# Fitting a nanobody to bacterial thioredoxin

An arginine in a surface loop was the landmark of this site on bacterial thioredoxin, offering a nanobody both a positive charge and a long stem to pack against.

Target sequence: MSSELIVHTSDAAFEKDVLNADIPVLLDFWAPWCGPCKMIAPILDDIAAEFEGRLKVVKLNIDDNEATPSRFGVRGIPTLMVFKNGEVVATKVGALAKGQLTAFVEASIA

Starting nanobody: QVQLQESGGGLVQAGGSLRLSCAASGSDFDILSTDWDRQAPGKQRELVATIWKSGTTIYADSVKGRFTISRDNAKNTVYLQMNSLKPEDTAVYYCNAQVLRRGEPLPHYWGQGTQVTVSS

Predicted complex (target, then binder):
Amino acid sequence: MSSELIVHTSDAAFEKDVLNADIPVLLDFWAPWCGPCKMIAPILDDIAAEFEGRLKVVKLNIDDNEATPSRFGVRGIPTLMVFKNGEVVATKVGALAKGQLTAFVEASIA
Amino acid sequence: QVQLQESGGGLVQAGGSLRLSCAASGSDFDILSTDWDRQAPGKQRELVATIWKSGTTIYADSVKGRFTISRDNAKNTVYLQMNSLKPEDTAVYYCNAQVLRRGEPLPHYWGQGTQVTVSS
């Protein structure tokens, strides 16, 4: 179940949604056939609400969008990346519990 | 435990073709992605191509239009068809895969590599 705060980007919208964002972005590379990706979806909804105004949460479906995963070297899913000012500042591969994901975000946007 | 075995490497003249195979074996796994990487002497390993579980493919810019990754699910085998080969393609080619076992994504498993040599 996705949150209204979650932005679903694409290869075409990626620059606008992620690279040109005015606040840090947490980008989730995911796919509907990925069980662990679905496990973290509600956690991402919680993060988006908790960090509203300080973090933009964006998701990119790798099945529909080939260019962006290739550009950023995504080789496994879920992959989470934090962008600040158009640059990757942190990367995490694999599902995380909420406490771990919150800590990852806090450390990355500090 | 998943095991990956590459085959199909060899010596070929520039402009020629080779097909590499990556056969997966073992029990209790579901492959989320299979990659081909390559490493030339004195260079860092680089990604060549990916095929996701869905069949979606990704290629390095240096091989687009010349290489095709594909999968035969019945044989649990991923192929890399390499056409219009150049001396710059000379490398050890490694297959590797992210697997999901008992619902948990594991780190990539790697094969032993197969040598591809392209002579001018």

All structures and binding effects were computed, not measured. Numbering is sequential along each chain, not an antibody scheme.

Initially, binder Asp35 and Asp37 formed salt bridges with that arginine, target Arg75. CDR2 lay against target Trp33, Ile62 and Asp63, while CDR3 reached target Pro36 and Ile77.

## Candidate 1

Trp52→Phe + Lys53→Asp + Thr56→Val was predicted to bind more weakly than the starting design, the first incumbent. In CDR2, Trp52 and Lys53 had rested against target Trp33, and Thr56 had hydrogen-bonded to target Asp63. No reliable pose emerged to show which change mattered.

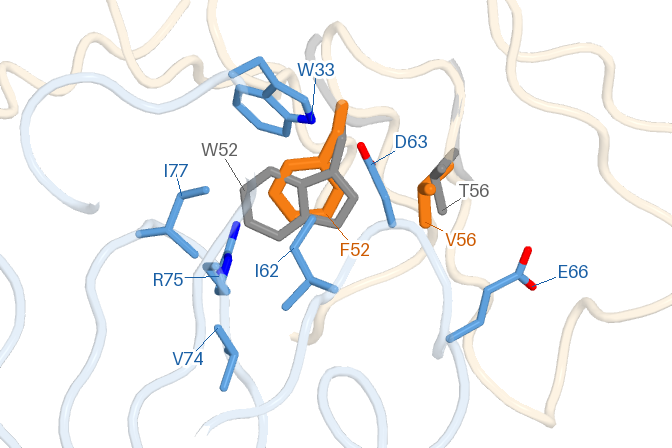
Trp52→Phe + Thr56→Val overlaid on the earlier pose, with old side chains gray, new ones orange, and target residues including Trp33 and Asp63 blue. Throughout, dashed lines are the polar contacts of just the one model drawn; the text follows the consensus of the predictions, so the two can differ.

## Candidate 2

Gln98→Leu yielded a binder with a weaker modelled grip than the incumbent. This CDR3 glutamine had hydrogen-bonded to the backbone of target Ile77. Leucine's side chain cannot do that, a plausible explanation, though its placement was uncertain.

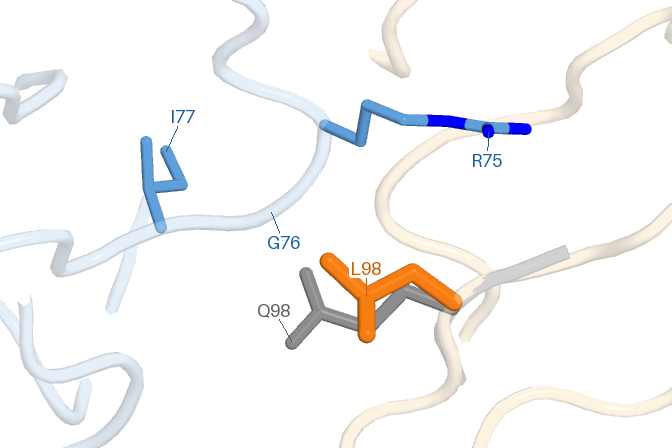
Gln98→Leu on the earlier pose, beside target Gly76 and Ile77.

## Candidate 3

Introducing Lys53→Arg + Thr56→Ile + His108→Phe impaired predicted binding. Thr56 and CDR3's His108 had hydrogen-bonded to target Asp63 and the Arg75 backbone, respectively. Both became nonpolar as the residue against target Trp33 grew, but without a dependable pose the cause stayed open.

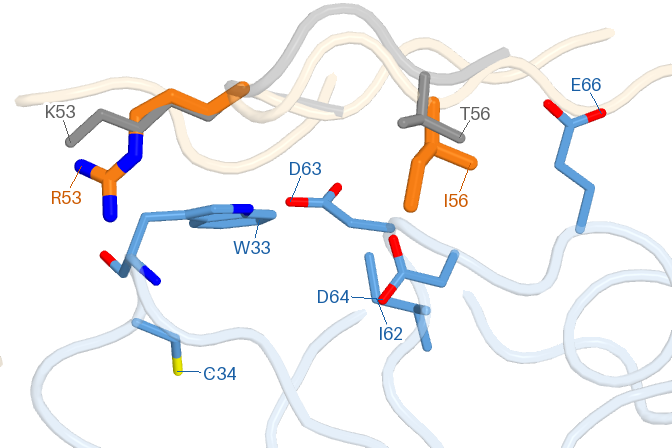
Lys53→Arg + Thr56→Ile on the earlier pose, near target Trp33, Asp63 and Glu66.

## Candidate 4

Trp52→Ile + Thr57→Lys + Ile58→Thr was expected to leave the binder less tightly attached. The variant could not be placed confidently. Thr57 had only grazed target Glu66, so likelier costs were losing the aromatic ring against target Trp33 and Ile62, or Ile58's packing against target Ser70.

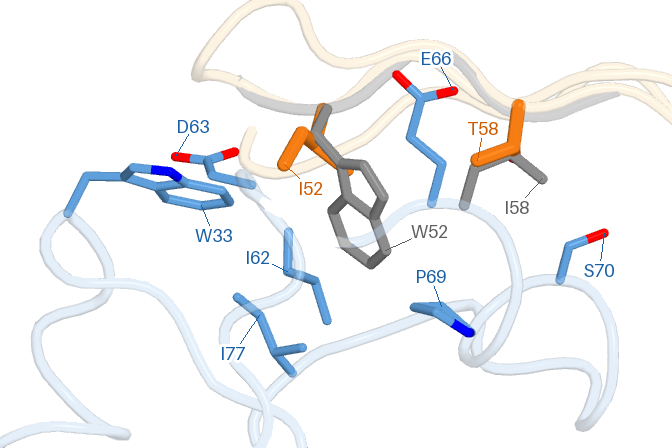
Trp52→Ile + Ile58→Thr on the earlier pose, near target Trp33, Ile62 and Ser70.

## Candidate 5

Thr50→Val + Trp52→Phe + Thr56→Val was strongly affinity-enhancing in the model and became the incumbent. Val50 met target Arg75, where threonine had made no lasting contact. Phe52 kept target Trp33, Ile62 and Arg75 and added Val74, while Val56 traded its hydrogen bond to target Asp63 for packing.

Elsewhere, binder Leu47 reached target Gly73, binder Tyr59 gained a backbone hydrogen bond with target Ser70, and Leu106 replaced Pro105 against target Pro36. Binder His108 lost its hydrogen bond. Candidate 1 shared two of these edits, so the difference lay in adding Val50, keeping Lys53, or both.

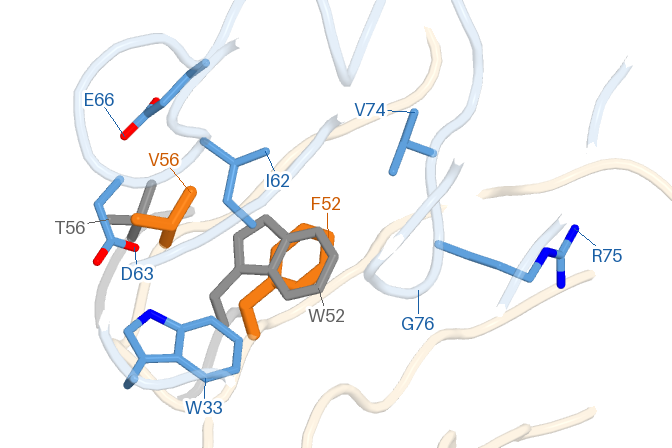
Trp52→Phe + Thr56→Val among target Trp33, Ile62, Asp63 and Arg75.

## Candidate 6

With Ser33→Arg + Tyr59→Arg + Asn96→Lys, computed engagement fell far below the incumbent's. Binder Ser33 had bonded to the backbone of target Arg75, a residue Asn96 just brushed, and Tyr59 had bonded to target Ser70. No clear pose formed, but new positive charges near the target arginine may have repelled it.

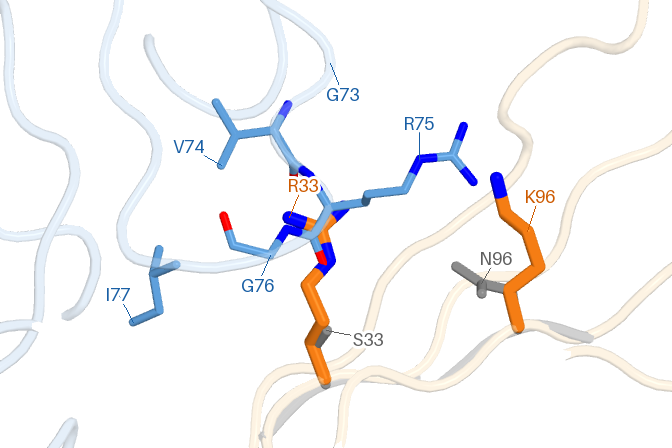
Ser33→Arg + Asn96→Lys on the earlier pose, around target Arg75.

## Candidate 7

The Asp35→Lys + Ser54→Glu + Leu106→Lys variant was predicted to bind far more weakly. Its pose was unresolved, but the old contacts suggested two charge conflicts: lysine replaced a salt-bridge partner of target Arg75, and glutamate a hydrogen-bond partner of target Asp63. Leu106's nonpolar surface against target Pro36 and Gly94 went too.

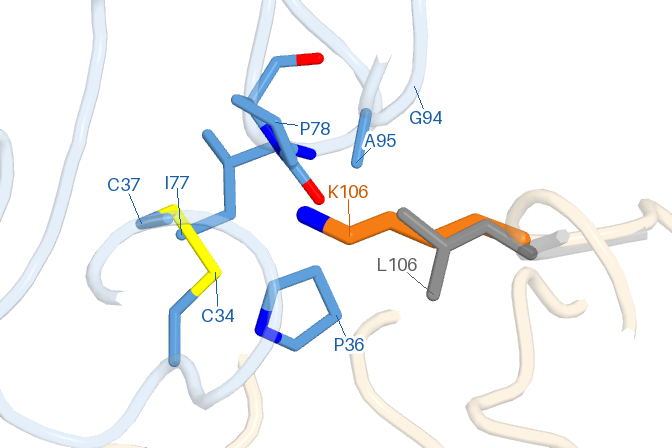
Leu106→Lys on the earlier pose, near target Pro36 and Gly94.

## Candidate 8

Asp30→Lys + Leu106→Val + His108→Asp gave about the same modelled grip, so the incumbent stayed. Binder position 30 made no steady contact either way. Val106 let go of target Pro36 and Gly94, and Asp108 of target Arg75, suggesting these CDR3 contacts were dispensable.

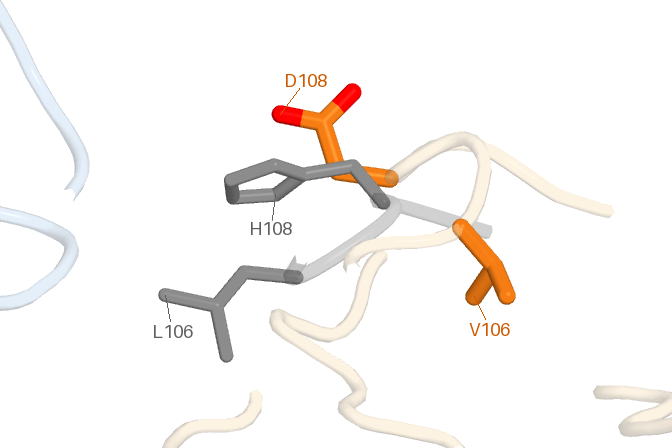
Leu106→Val + His108→Asp, with the old binder on the new pose and no target residue close enough to draw.

## Candidate 9

Introducing Leu32→Phe + Gln98→Tyr + Leu106→Ser severely impaired predicted binding and left no trustworthy pose. Larger rings replaced Leu32 against target Trp33 and Gln98 against target Gly76 and Ile77. Since shortening Leu106 had just been tolerated, crowding or a lost glutamine hydrogen bond seemed likelier causes.

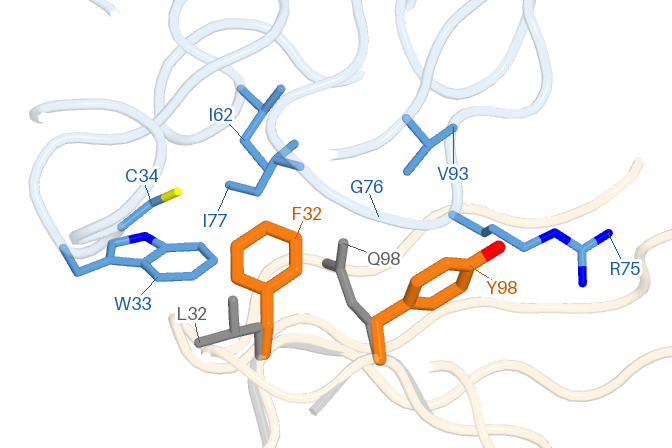
Leu32→Phe + Gln98→Tyr on the earlier pose, near target Trp33, Gly76 and Ile77.

## Candidate 10

Lys53→Met + Val56→Tyr + Ile58→Tyr was expected to loosen binding greatly. Lys53 had touched target Trp33, Val56 target Asp63 and Glu66, and Ile58 target Pro69 and Ser70. Two tyrosines may have been too bulky for this largely helical patch, although no firm pose confirmed it.

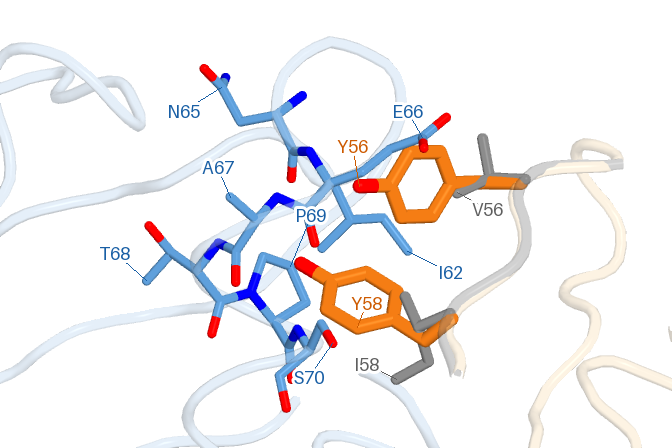
Val56→Tyr + Ile58→Tyr on the earlier pose, along target Glu66, Pro69 and Ser70.

## Candidate 11

Pro107→Ala was affinity-enhancing in the model and was carried forward. Neither residue held a steady target contact, so contacts did not explain the gain. Removing proline's backbone constraint may have let CDR3 settle more comfortably.

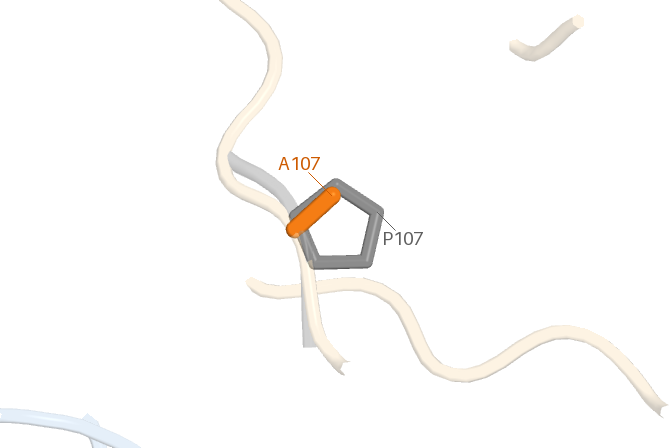
Pro107→Ala, with no target residue near enough to draw.

## Candidate 12

With Asp35→Tyr + Ser54→His + Gln98→Tyr, computed engagement dropped sharply from the new incumbent's. Rings replaced the polar partners of target Arg75, Asp63 and Ile77, and the pose became uncertain. Tyr98 had now appeared in two large losses, though never alone.

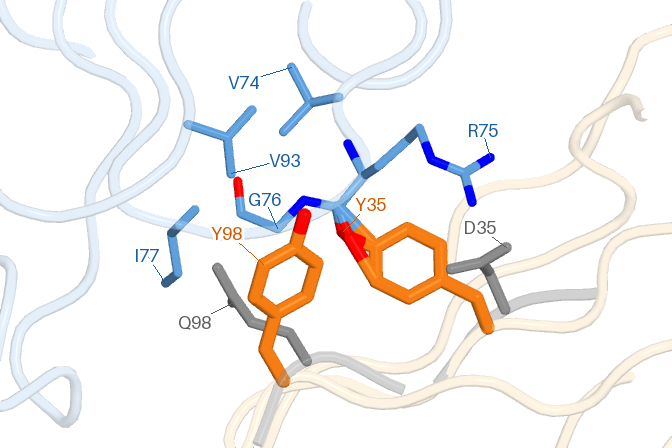
Asp35→Tyr + Gln98→Tyr near target Arg75, Gly76 and Ile77.

## Candidate 13

The Leu32→Arg variant was predicted to bind much more weakly. This CDR1 leucine had nestled against target Trp33 and Pro36. In a different pose, arginine bonded to the backbone of target Arg75, bringing like charges together. The two target rings apparently preferred a hydrophobic neighbor.

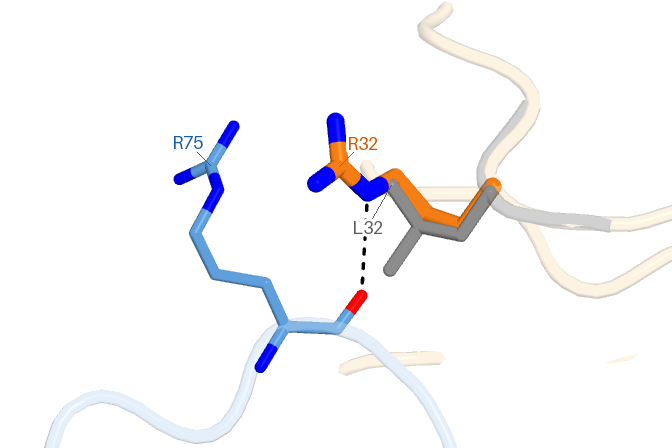
Leu32→Arg beside target Arg75, with the old binder on the new pose.

## Candidate 14

Asp35→Gln + Val56→Asp + Ile58→Val yielded a far weaker modelled grip and a changed pose. Gln35 met target Pro36 instead of Arg75, Val58 moved to target Met39 and Ala95, and Asp56 had no stable partner. An acid may have been unwelcome beside target Asp63 and Glu66.

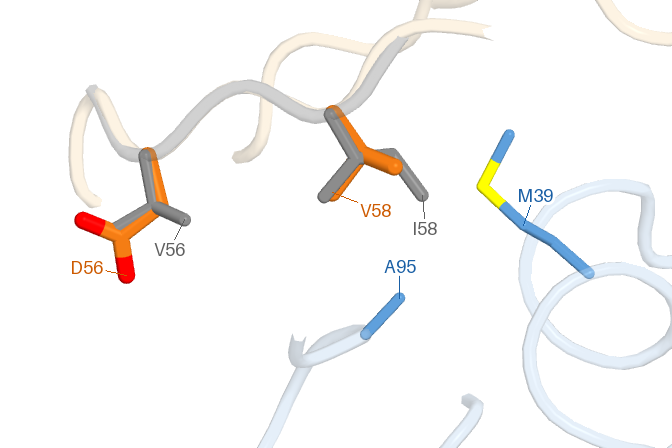
Val56→Asp + Ile58→Val with target Met39 and Ala95, the old binder overlaid on the new pose.

## Candidate 15

Introducing Asp35→Glu + Phe52→Ser + Asn96→Thr greatly impaired predicted binding, with no convincing pose. Two edits reshaped neighbors of target Arg75 without changing charge. The stronger suspect was Ser52, too small to replace a ring spanning target Trp33, Ile62 and Val74 through Gly76.

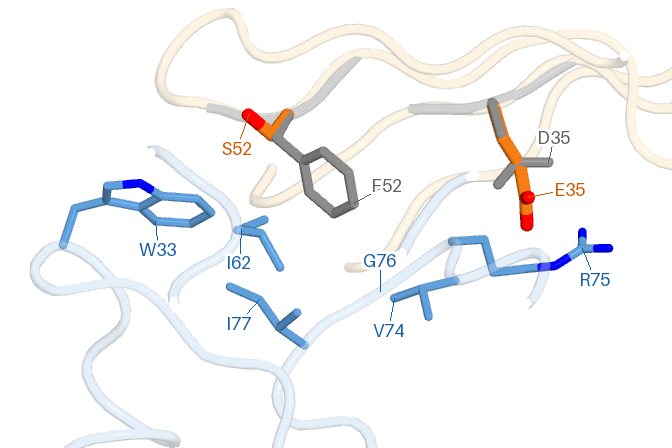
Asp35→Glu + Phe52→Ser on the earlier pose, near target Trp33, Ile62 and Arg75.

## Candidate 16

Leu32→Val + Phe52→Trp + Leu100→His was expected to leave binding much looser. The nanobody repositioned: Val32 lost target Trp33 and Pro36, Trp52 shifted toward target Pro36 and Pro78, and His100 left target Pro36 to bond with Arg75. Tryptophan had fitted the original pose, so it could not simply be blamed.

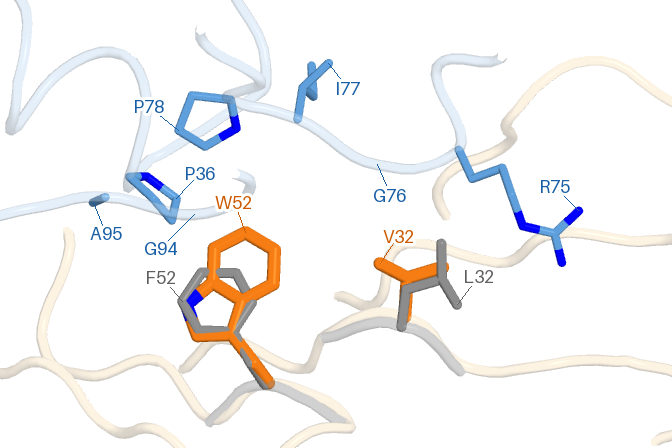
Leu32→Val + Phe52→Trp near target Pro36, Arg75 and Pro78, with the old binder on the new pose.

## Candidate 17

Val56→His was strongly affinity-reducing in the model. Histidine gained a hydrogen bond to the backbone of target Ile62 but lost target Glu66, and binder Phe52 lost target Val74 and Gly76. The new bond apparently did not repay the disturbed packing.

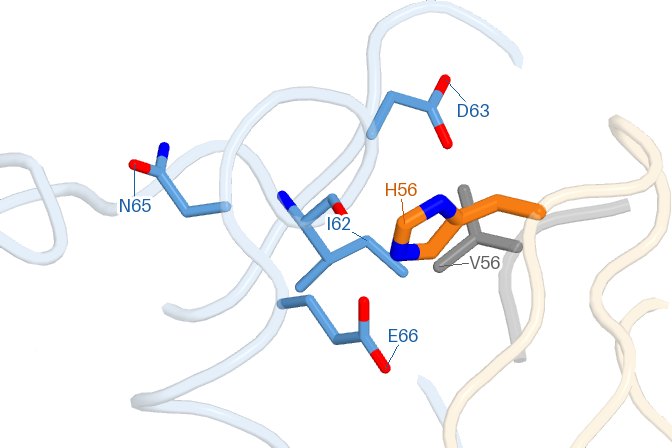
Val56→His beside target Ile62, Asp63 and Glu66.

## Candidate 18

With Ser33→Ala + Asp35→Ala + Arg102→Thr, computed engagement improved, giving a new incumbent. The CDR1 alanines only grazed target Arg75, surrendering a hydrogen bond and a salt bridge, while binder position 102 still had no steady contact. The contacts did not explain the gain. Perhaps burying fewer polar groups helped, with binder Asp37 still pairing the charge.

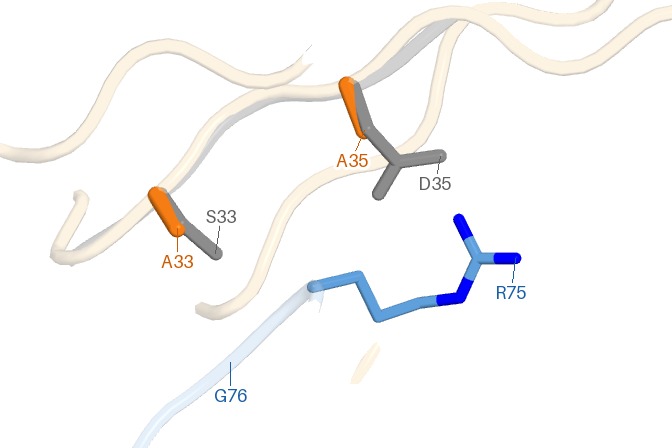
Ser33→Ala + Asp35→Ala beside target Arg75 and Gly76.

## The final design and what the target wanted

Candidate 18 was the overall best, with a confidently modelled interface and far better predicted binding than the start. It carried Ser33→Ala + Asp35→Ala + Thr50→Val + Trp52→Phe + Thr56→Val + Arg102→Thr + Pro107→Ala.

Final sequence: QVQLQESGGGLVQAGGSLRLSCAASGSDFDILATAWDRQAPGKQRELVAVIFKSGVTIYADSVKGRFTISRDNAKNTVYLQMNSLKPEDTAVYYCNAQVLRTGEPLAHYWGQGTQVTVSS

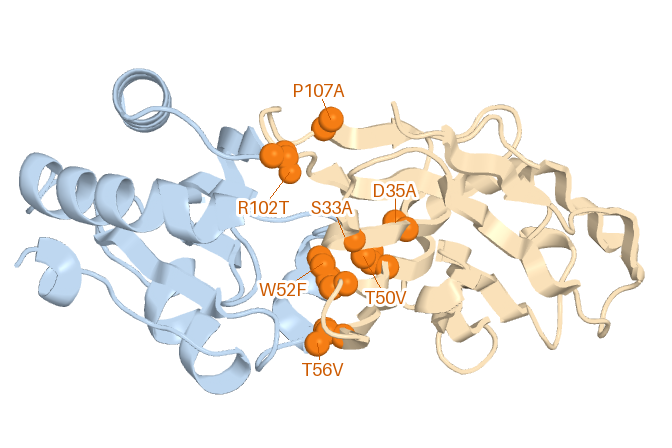
The final complex, with the target pale blue, the binder pale orange and side chains that differ from the start as orange spheres.

The predictions favored a hydrophobic center, with aromatic Phe52 against target Trp33, Ile62 and the arginine's loop, and aliphatic Leu32 and Leu100 against target Pro36. Compact Val56 and Ile58 suited the helical patch, while Lys53 flanked target Trp33. Around target Arg75, they favored one acid, binder Asp37, supported by Asn96's hydrogen bond, nonpolar Leu47 and Val50, and small residues at 33 and 35. The best designs kept hydrogen bonds from Gln98 to the target Ile77 backbone and from Ser54 to target Asp63, and alanine beat proline at binder position 107.

Single edits argued against arginine at binder position 32, histidine at 56 and leucine at 98. Less directly, combined edits argued against positive charge near target Arg75, acids near target Asp63, bulky rings at the binder's polar contacts, and losing the aromatic ring at binder position 52.